# Designing a minibinder against the ribonuclease P protein component

How does a small protein hold a surface where greasy side chains lie among serines, glycines and charged groups? It has to cover the nonpolar parts while leaving the polar ones with partners or access to water. This is the problem posed by our site on the ribonuclease P protein component from Prevotellaceae.

The target sequence: MERTVHRLTFPKRERMVSQRQIDELFGGGHSSSLAAYPLRAVFLKKERQQGDSPVQLLISVPKKRFHHAVDRNRVKRQIREGWRSHQQVLREALPSDQQLLVALVWLSDQHLLTNEVENRVVSLIQRISEKL

The starting binder, 90 residues long: HSKMTLVEALKQRAKEVKESKSETKGEQYEALLNALAILVSRSLVMGKGVGPFVFMGETYPLDFEKDFEELEALYDEVMKDYEKYLKEQQ

Structure prediction before any mutation:
């Protein structure tokens, strides 16, 4: 079984693995959400500490939506492709003293075509950047 | 001394926004939906929602196993009300 979705060897700058950051992102107060069905973005701009990556991402394809890991991993790959190709928009819009935490959450039990998923990711990236 | 639960506070706010005559009613819907969207997303991401949640400046304990279906239903209800409100504004 391929374990790419749990690689702790990914650059920490891109992956949100800190439980404290995840709790802060979903704790209410200052976080925002945007939807491009079937994706929802939850995001938080905060002061950047030394050593922090400017943008960190969590991708969630819940077991409630897809029971089989192969289906969840397929959707995650589609989301990563759109993110990888366009995340620089966020880094360029983000002030240098700020950090952006983003969760992308899949809401459907249906697959979409890859270009459809990527279009939703791009739309969310652009709309997030406009709020930075 | 009884305090409102998070679900009770959200339901109370949903009623207040629905009945609002304020010029900021659309913004009030958006703020409420933002909180509900984050809560529903937290449940989907984490599977259980133990820990505090801040809503309108107050901190509430959260237990998703108890409240999670009510939160999802409330999100859908408020979204439907907001969509109706938007149609009335065109």
């Amino acid at each position: 079984m391929e374990r790419t979705v749990h690689r702790l060897t990914f650059p920490k700058r891109e992956r949100m693995v800190s439980q404290r950051q995840i709790d802060e992102l979903f704790g209410g107060g200052h976080s925002s959400s945007l939807a491009a069905y079937p994706l929802r973005a939850v995001f938080l701009k905060k002061e950047r500490q030394q050593g922090d990556s400017p943008v960190q991402l969590l991708i969630s394809v819940p077991k409630k939506r897809f029971h089989h890991a192969v289906d969840r991993n397929r959707v995650k790959r589609q989301i990563r492709e759109g993110w990888r190709s366009h995340q620089q928009v966020l880094r360029e819009a983000l002030p240098s003293d700020q950090q952006l935490l983003v969760a992308l959450v899949w809401l459907s039990d249906q697959h979409l075509l890859t270009n459809e998923v990527e279009n939703r990711v791009v739309s969310l990236i652009q709309r997030i950047s406009e709020k930075l | 001394h009884s305090k409102m639960t998070l679900v009770e506070a959200l339901k109370q706010r949903a009623k207040e926004v629905k009945e609002s005559k304020s010029e900021t009613k659309g913004e009030q819907y958006e703020a409420l939906l933002n909180a509900l969207a984050i809560l529903v997303s937290r449940s989907l991401v984490m599977g259980k929602g133990v820990g505090p949640f801040v809503f309108m400046g107050e901190t509430y304990p959260l237990d998703f196993e108890k409240d999670f279906e009510e939160l999802e239903a409330l999100y859908d209800e408020v979204m439907k009300d907001y969509e109706k409100y938007l149609k009335e504004q065109q």

All structures and binding effects here are model predictions, and none is an experimental finding.

At the start, the binder's second helix lies across target residues F26, V42 and V105. Its first strand runs beside the target's G27, and its third helix reaches the target's R40 and K64. Each trial makes one mutation in the working design, the best so far.

## A37F

Is A37F predicted to bind better than the starting design, worse, or the same? Far worse. The binder's A37, in the second helix, rests against the target's R40. Phenylalanine keeps that contact and reaches the target's S33, but binder S41 loses its hydrogen bond to R40, and binder L44 leaves the target's V105. The ring probably needs more room than this spot offers.

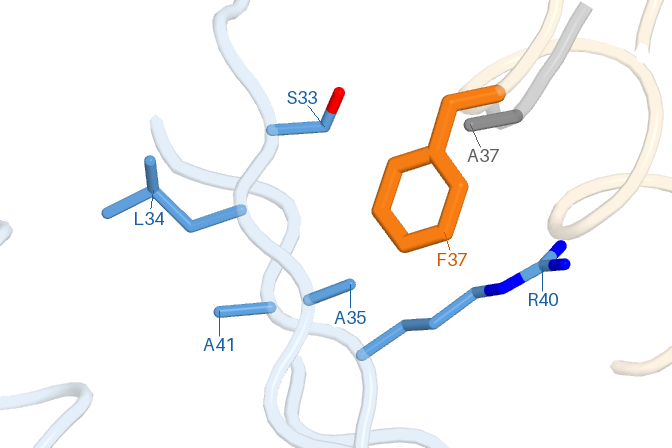
A37F beside target S33, A35 and R40, with the old side chain gray, the new one orange and the target's residues blue. The close-ups each come from a single predicted structure, whose polar contacts are dashed; the text counts only contacts that most of the models share.

## S43Y

Would ordering S43Y give us a better predicted binder? No, an equivalent one. Serine at this second-helix position only grazes the target's K64, while tyrosine lies against it. A lysine on the surface is flexible, so covering it may earn little. We keep the serine.

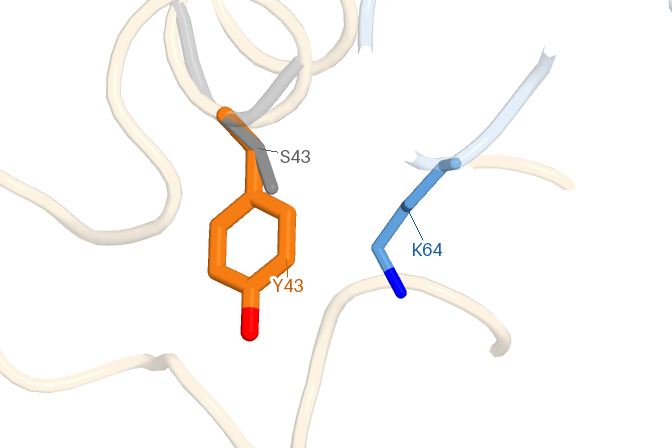
S43Y with target K64.

## P52N

Would P52N tighten or loosen the modelled grip? Tighten it. Both residues merely brush the target's G27 from the binder's first strand, and binder V54 loses its contact with target G29, so the contacts do not explain the gain. Proline restricts the backbone and lacks an amide hydrogen, and replacing it may let the strand settle. P52N enters the working design.

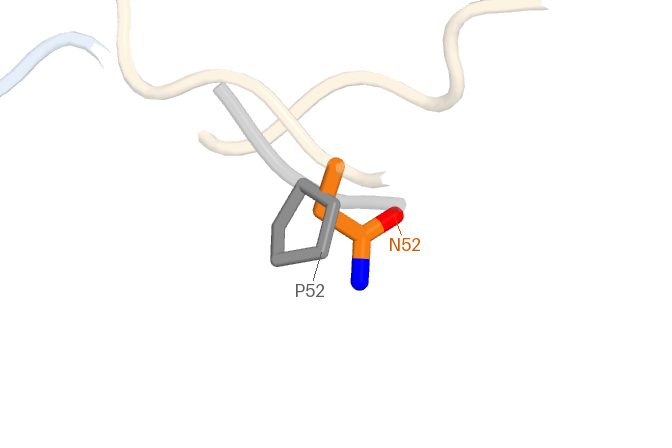
P52N, with no target residue close enough to be drawn.

## M46D

Relative to the working design, is M46D predicted to be a tighter or a looser binder? Looser. Methionine in the second helix lies against the target's I22. Aspartate gives that up for a hydrogen bond to target Q19 and brings its negative charge close to target D23. Binder L44 and V45 also lose touch with target K64 and V105, respectively. Repulsion and lost packing plausibly outweigh the new bond.

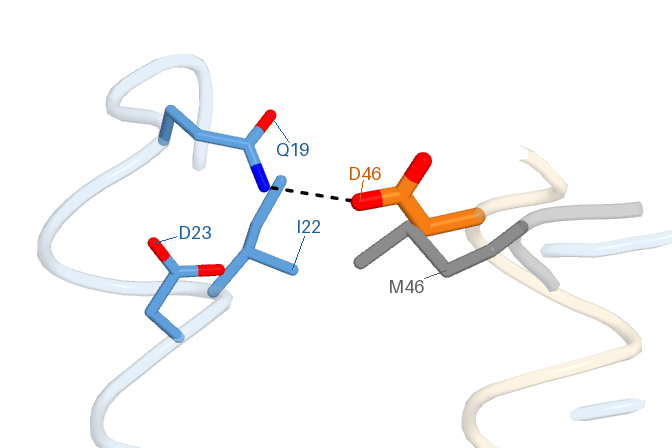
M46D among target Q19, I22 and D23.

## E72M

Does E72M come out better, worse or the same in predicted binding? Worse. In the working design, E72 of the third helix forms a salt bridge with the target's R65, whereas methionine finds no steady partner. Binder L44 and F68 also come away from target K64. Packing gained elsewhere, including on target F26, does not compensate, which suggests that the charge pair helps secure this edge.

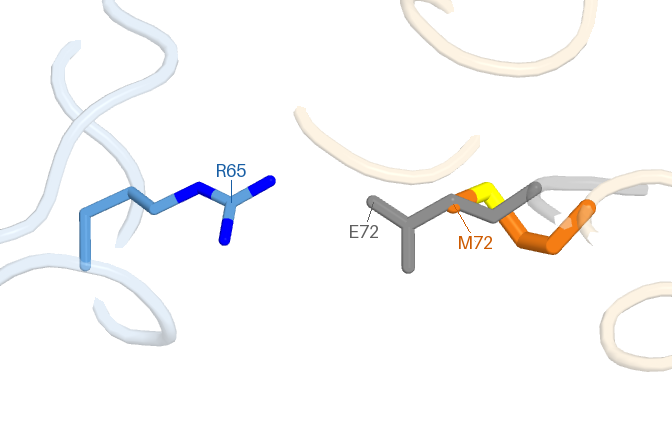
E72M with target R65.

## V54A

Should we expect a better binder from V54A? No, an equivalent one. This strand residue forms a hydrogen bond from its own backbone to that of the target's G27, and alanine preserves it. A bond between main chains can survive a smaller side chain, which probably explains the tolerance. Valine stays.

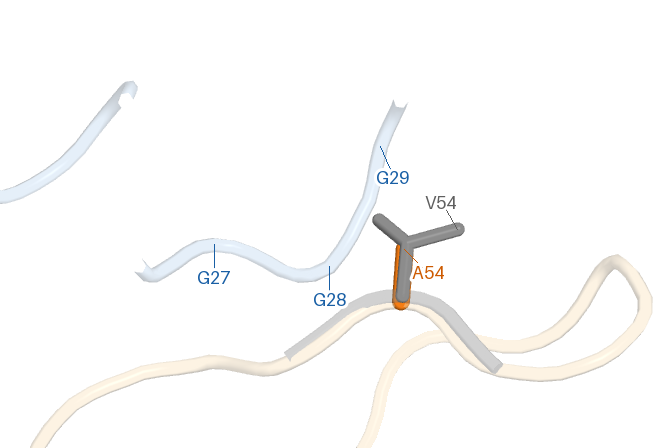
V54A alongside target G27, G28 and G29.

## I38M

Is I38M expected to tighten or loosen the hold on the target? Loosen it, by a lot. From the second helix, I38 nestles against target F26, S31 and V42. Methionine keeps S31 and V42 but loses F26. Binder S41 moves onto that ring, while binder R42 loses its hydrogen bond to the F26 backbone and V45 leaves target V105. A flexible, unbranched chain apparently cannot reproduce isoleucine's fit.

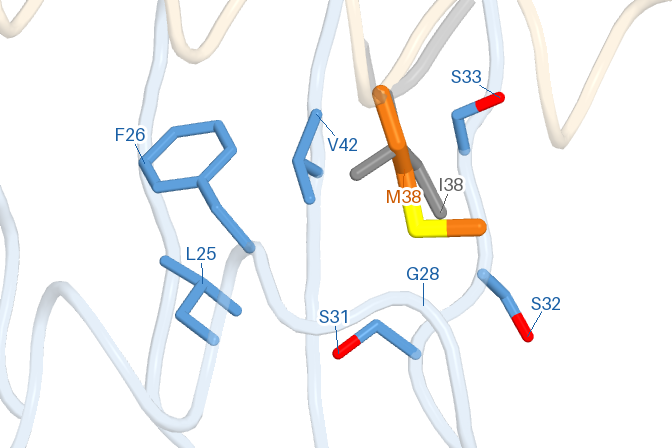
I38M surrounded by target F26, S31, S32 and V42.

## A37I

Is the A37I variant a tighter or a looser binder in the model? Much looser. Isoleucine touches the target's R40 just as alanine does, but farther away binder L44 and F68 lose target K64, and the salt bridge from binder E72 to target R65 breaks. As with phenylalanine, extra bulk here seems to shift how the binder sits.

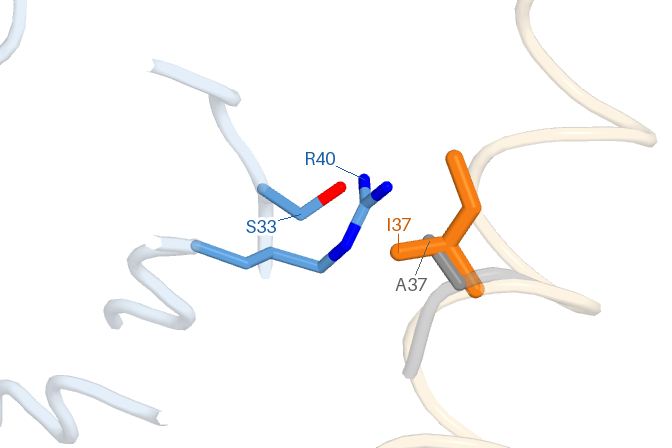
A37I next to target S33 and R40.

## F53M

For predicted binding, is F53M better, worse or the same? About the same. In the strand, phenylalanine covers target G27 and G28, and methionine covers only G27. Binder I38 and V45 pick up target S32 and S60, respectively, while hydrogen bonds from binder R42 to target F26 and from binder Y75 to target R40 disappear. The changes may balance, and an aromatic ring seems optional. We keep F53.

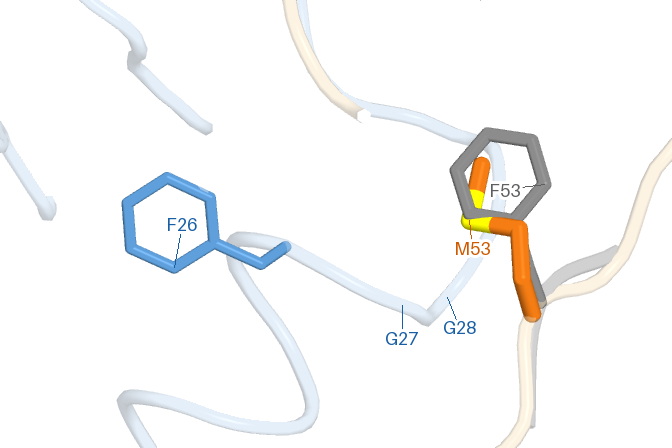
F53M near target F26, G27 and G28.

## Y75D

Would Y75D give us a better binder, going by the prediction? No, a far worse one. Tyrosine in the third helix hydrogen-bonds to the target's R40, and aspartate replaces that bond with a salt bridge. The exchange looks attractive, so the contacts do not account for the loss. Perhaps the ring supports the binder's own fold, or the charge is costly to remove from water.

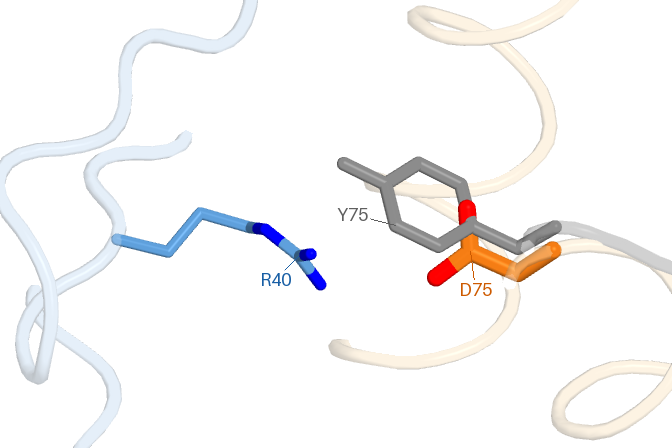
Y75D with target R40.

## L44F

Would L44F tighten or loosen the predicted grip? Loosen it greatly. Leucine in the second helix sits against target P62, K64 and V105. Phenylalanine retains these and adds a backbone hydrogen bond to target S60. Around it, however, binder V45 trades target V105 for L58, F68 leaves target K64, and E72 loses target R65. Although binder M46 gains target F26, the larger ring seems to unseat its neighbours.

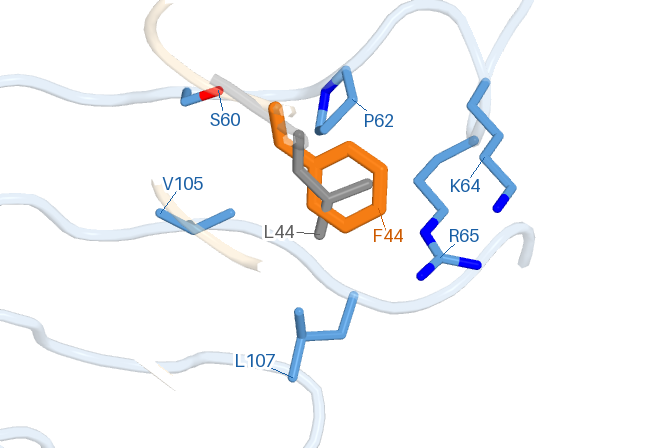
L44F among target S60, P62, K64, R65 and V105.

## I38T

Against the working design, is I38T computed to bind more tightly or more loosely? Far more loosely. Threonine is branched like isoleucine, but shorter and polar. It holds target F26 while losing S31 and V42. Binder N34 also loses its hydrogen bond to the S31 backbone, and binder V45 leaves target V105. Taken with I38M, this suggests that the position needs both isoleucine's shape and its nonpolar bulk.

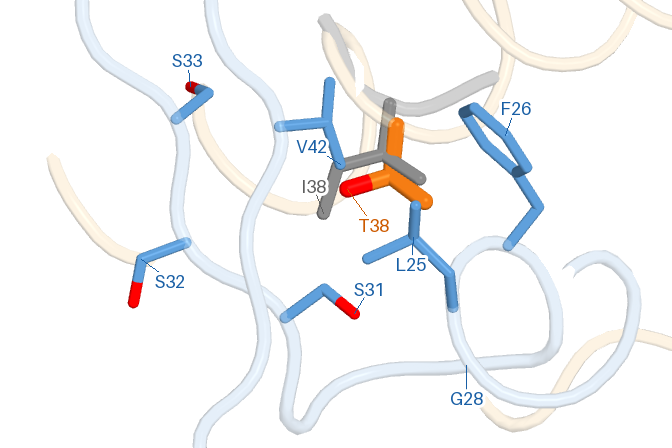
I38T facing target F26, S31 and V42.

## R42Y

Is R42Y better, worse or the same for modelled binding? Better. This second-helix arginine forms a salt bridge with target D23, leans on target F26 and hydrogen-bonds to its backbone. Tyrosine instead hydrogen-bonds to D23 and spreads its ring over F26 and G27. Binder F53 loses target G28, but A37 gains a backbone hydrogen bond to target R40, I38 reaches S32, and S41 meets F26. A rigid ring with a polar tip plausibly suits a nonpolar patch bordered by an acid. R42Y joins P52N in the working design.

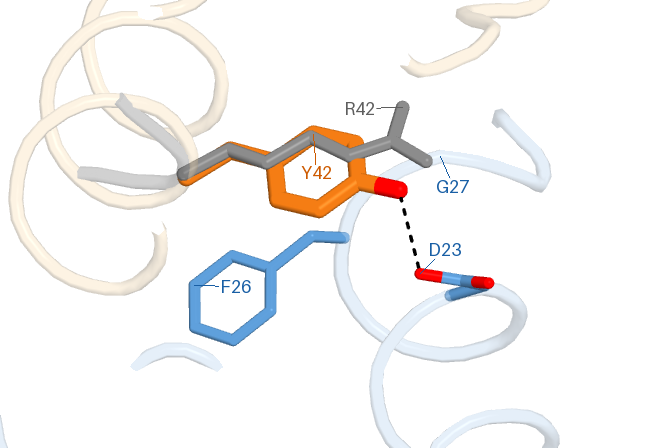
R42Y against target D23, F26 and G27.

## N52H

Is N52H expected to give us a better binder than we have now? No, an equivalent one. Histidine, like asparagine, scarcely reaches the target's G27 from the strand, so its ring has little to work with. Asparagine remains.

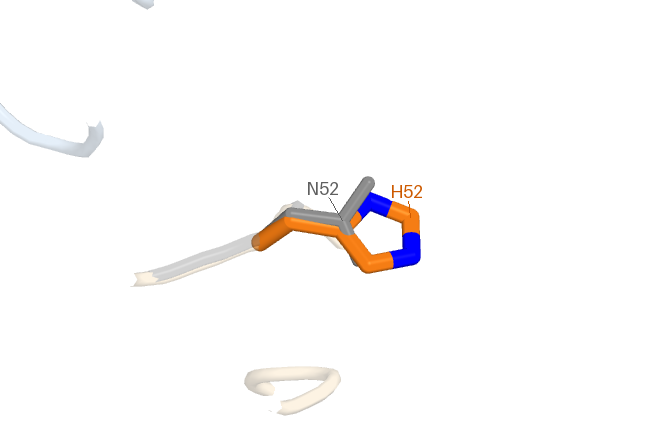
N52H, with no target residue near enough to appear.

## F68L

Would F68L tighten or loosen the computed hold? Neither, likely. Leucine in the third helix lies against the target's K64 as phenylalanine does, while binder L44 exchanges target V105 for R65. Either nonpolar side chain seems able to cover the lysine's hydrocarbon stem. We keep F68.

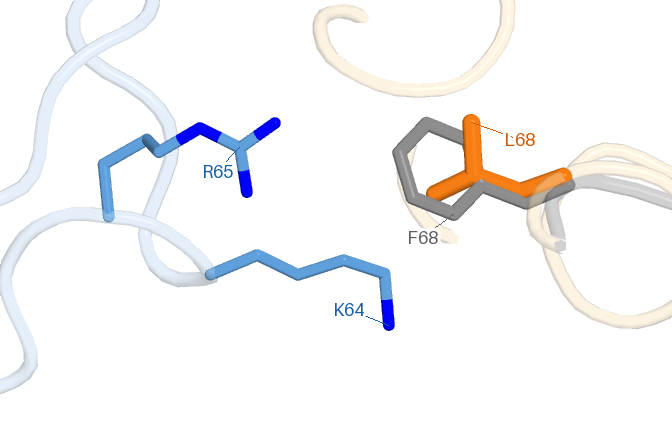
F68L beside target K64 and R65.

## N52A

Relative to the working design, is N52A a tighter or a looser binder? Neither; predicted affinity is about the same. Alanine also makes only glancing contact with the target's G27. Since asparagine, histidine and alanine perform alike, the earlier gain probably comes from removing proline. We stay with N52.

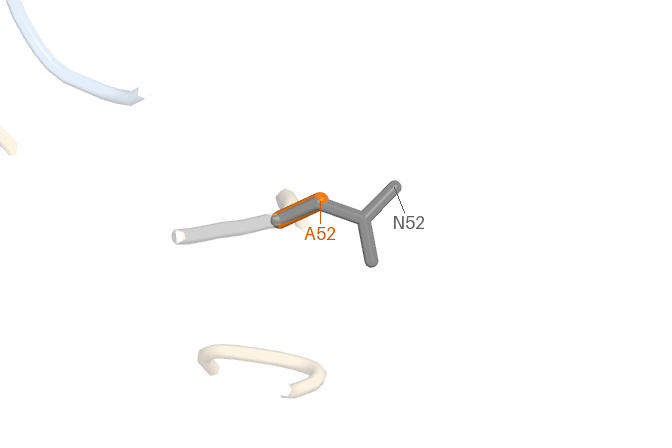
N52A, with no target residue within drawing range.

## The final design

The best design overall carries P52N and R42Y. It is predicted to bind far better than the starting design, and its interface is modelled with confidence.

Its sequence: HSKMTLVEALKQRAKEVKESKSETKGEQYEALLNALAILVSYSLVMGKGVGNFVFMGETYPLDFEKDFEELEALYDEVMKDYEKYLKEQQ

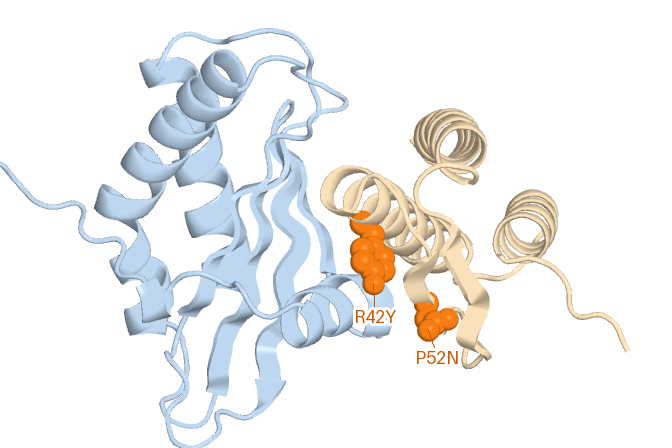
The final complex, with the target pale blue, the binder pale orange and the side chains changed by P52N and R42Y as orange spheres.

## What this target wants

The predictions favor a closely fitted second helix around the target's F26. On the binder, that means isoleucine at 38, tyrosine at 42 to cover F26 and reach target D23, a small alanine at 37 beside target R40, and leucine rather than phenylalanine at 44. Binder N34 and S41 supply hydrogen bonds and V45 adds packing, though no trial tests them directly.

Around this core, the predictions favor glutamate at binder position 72 opposite target R65, and methionine over aspartate at 46, near target D23. Tyrosine is strongly preferred to aspartate at 75, even though it makes no steady target contact in the final model. The strand keeps its backbone bond from position 54 to target G27, and positions 43, 53, 54 and 68 tolerate the replacements tried.

The predictions argue against proline at 52, extra bulk at 37 or 44, and methionine or threonine at 38. They also caution against judging a mutation by a new hydrogen bond or salt bridge alone, since either can accompany weaker modelled binding.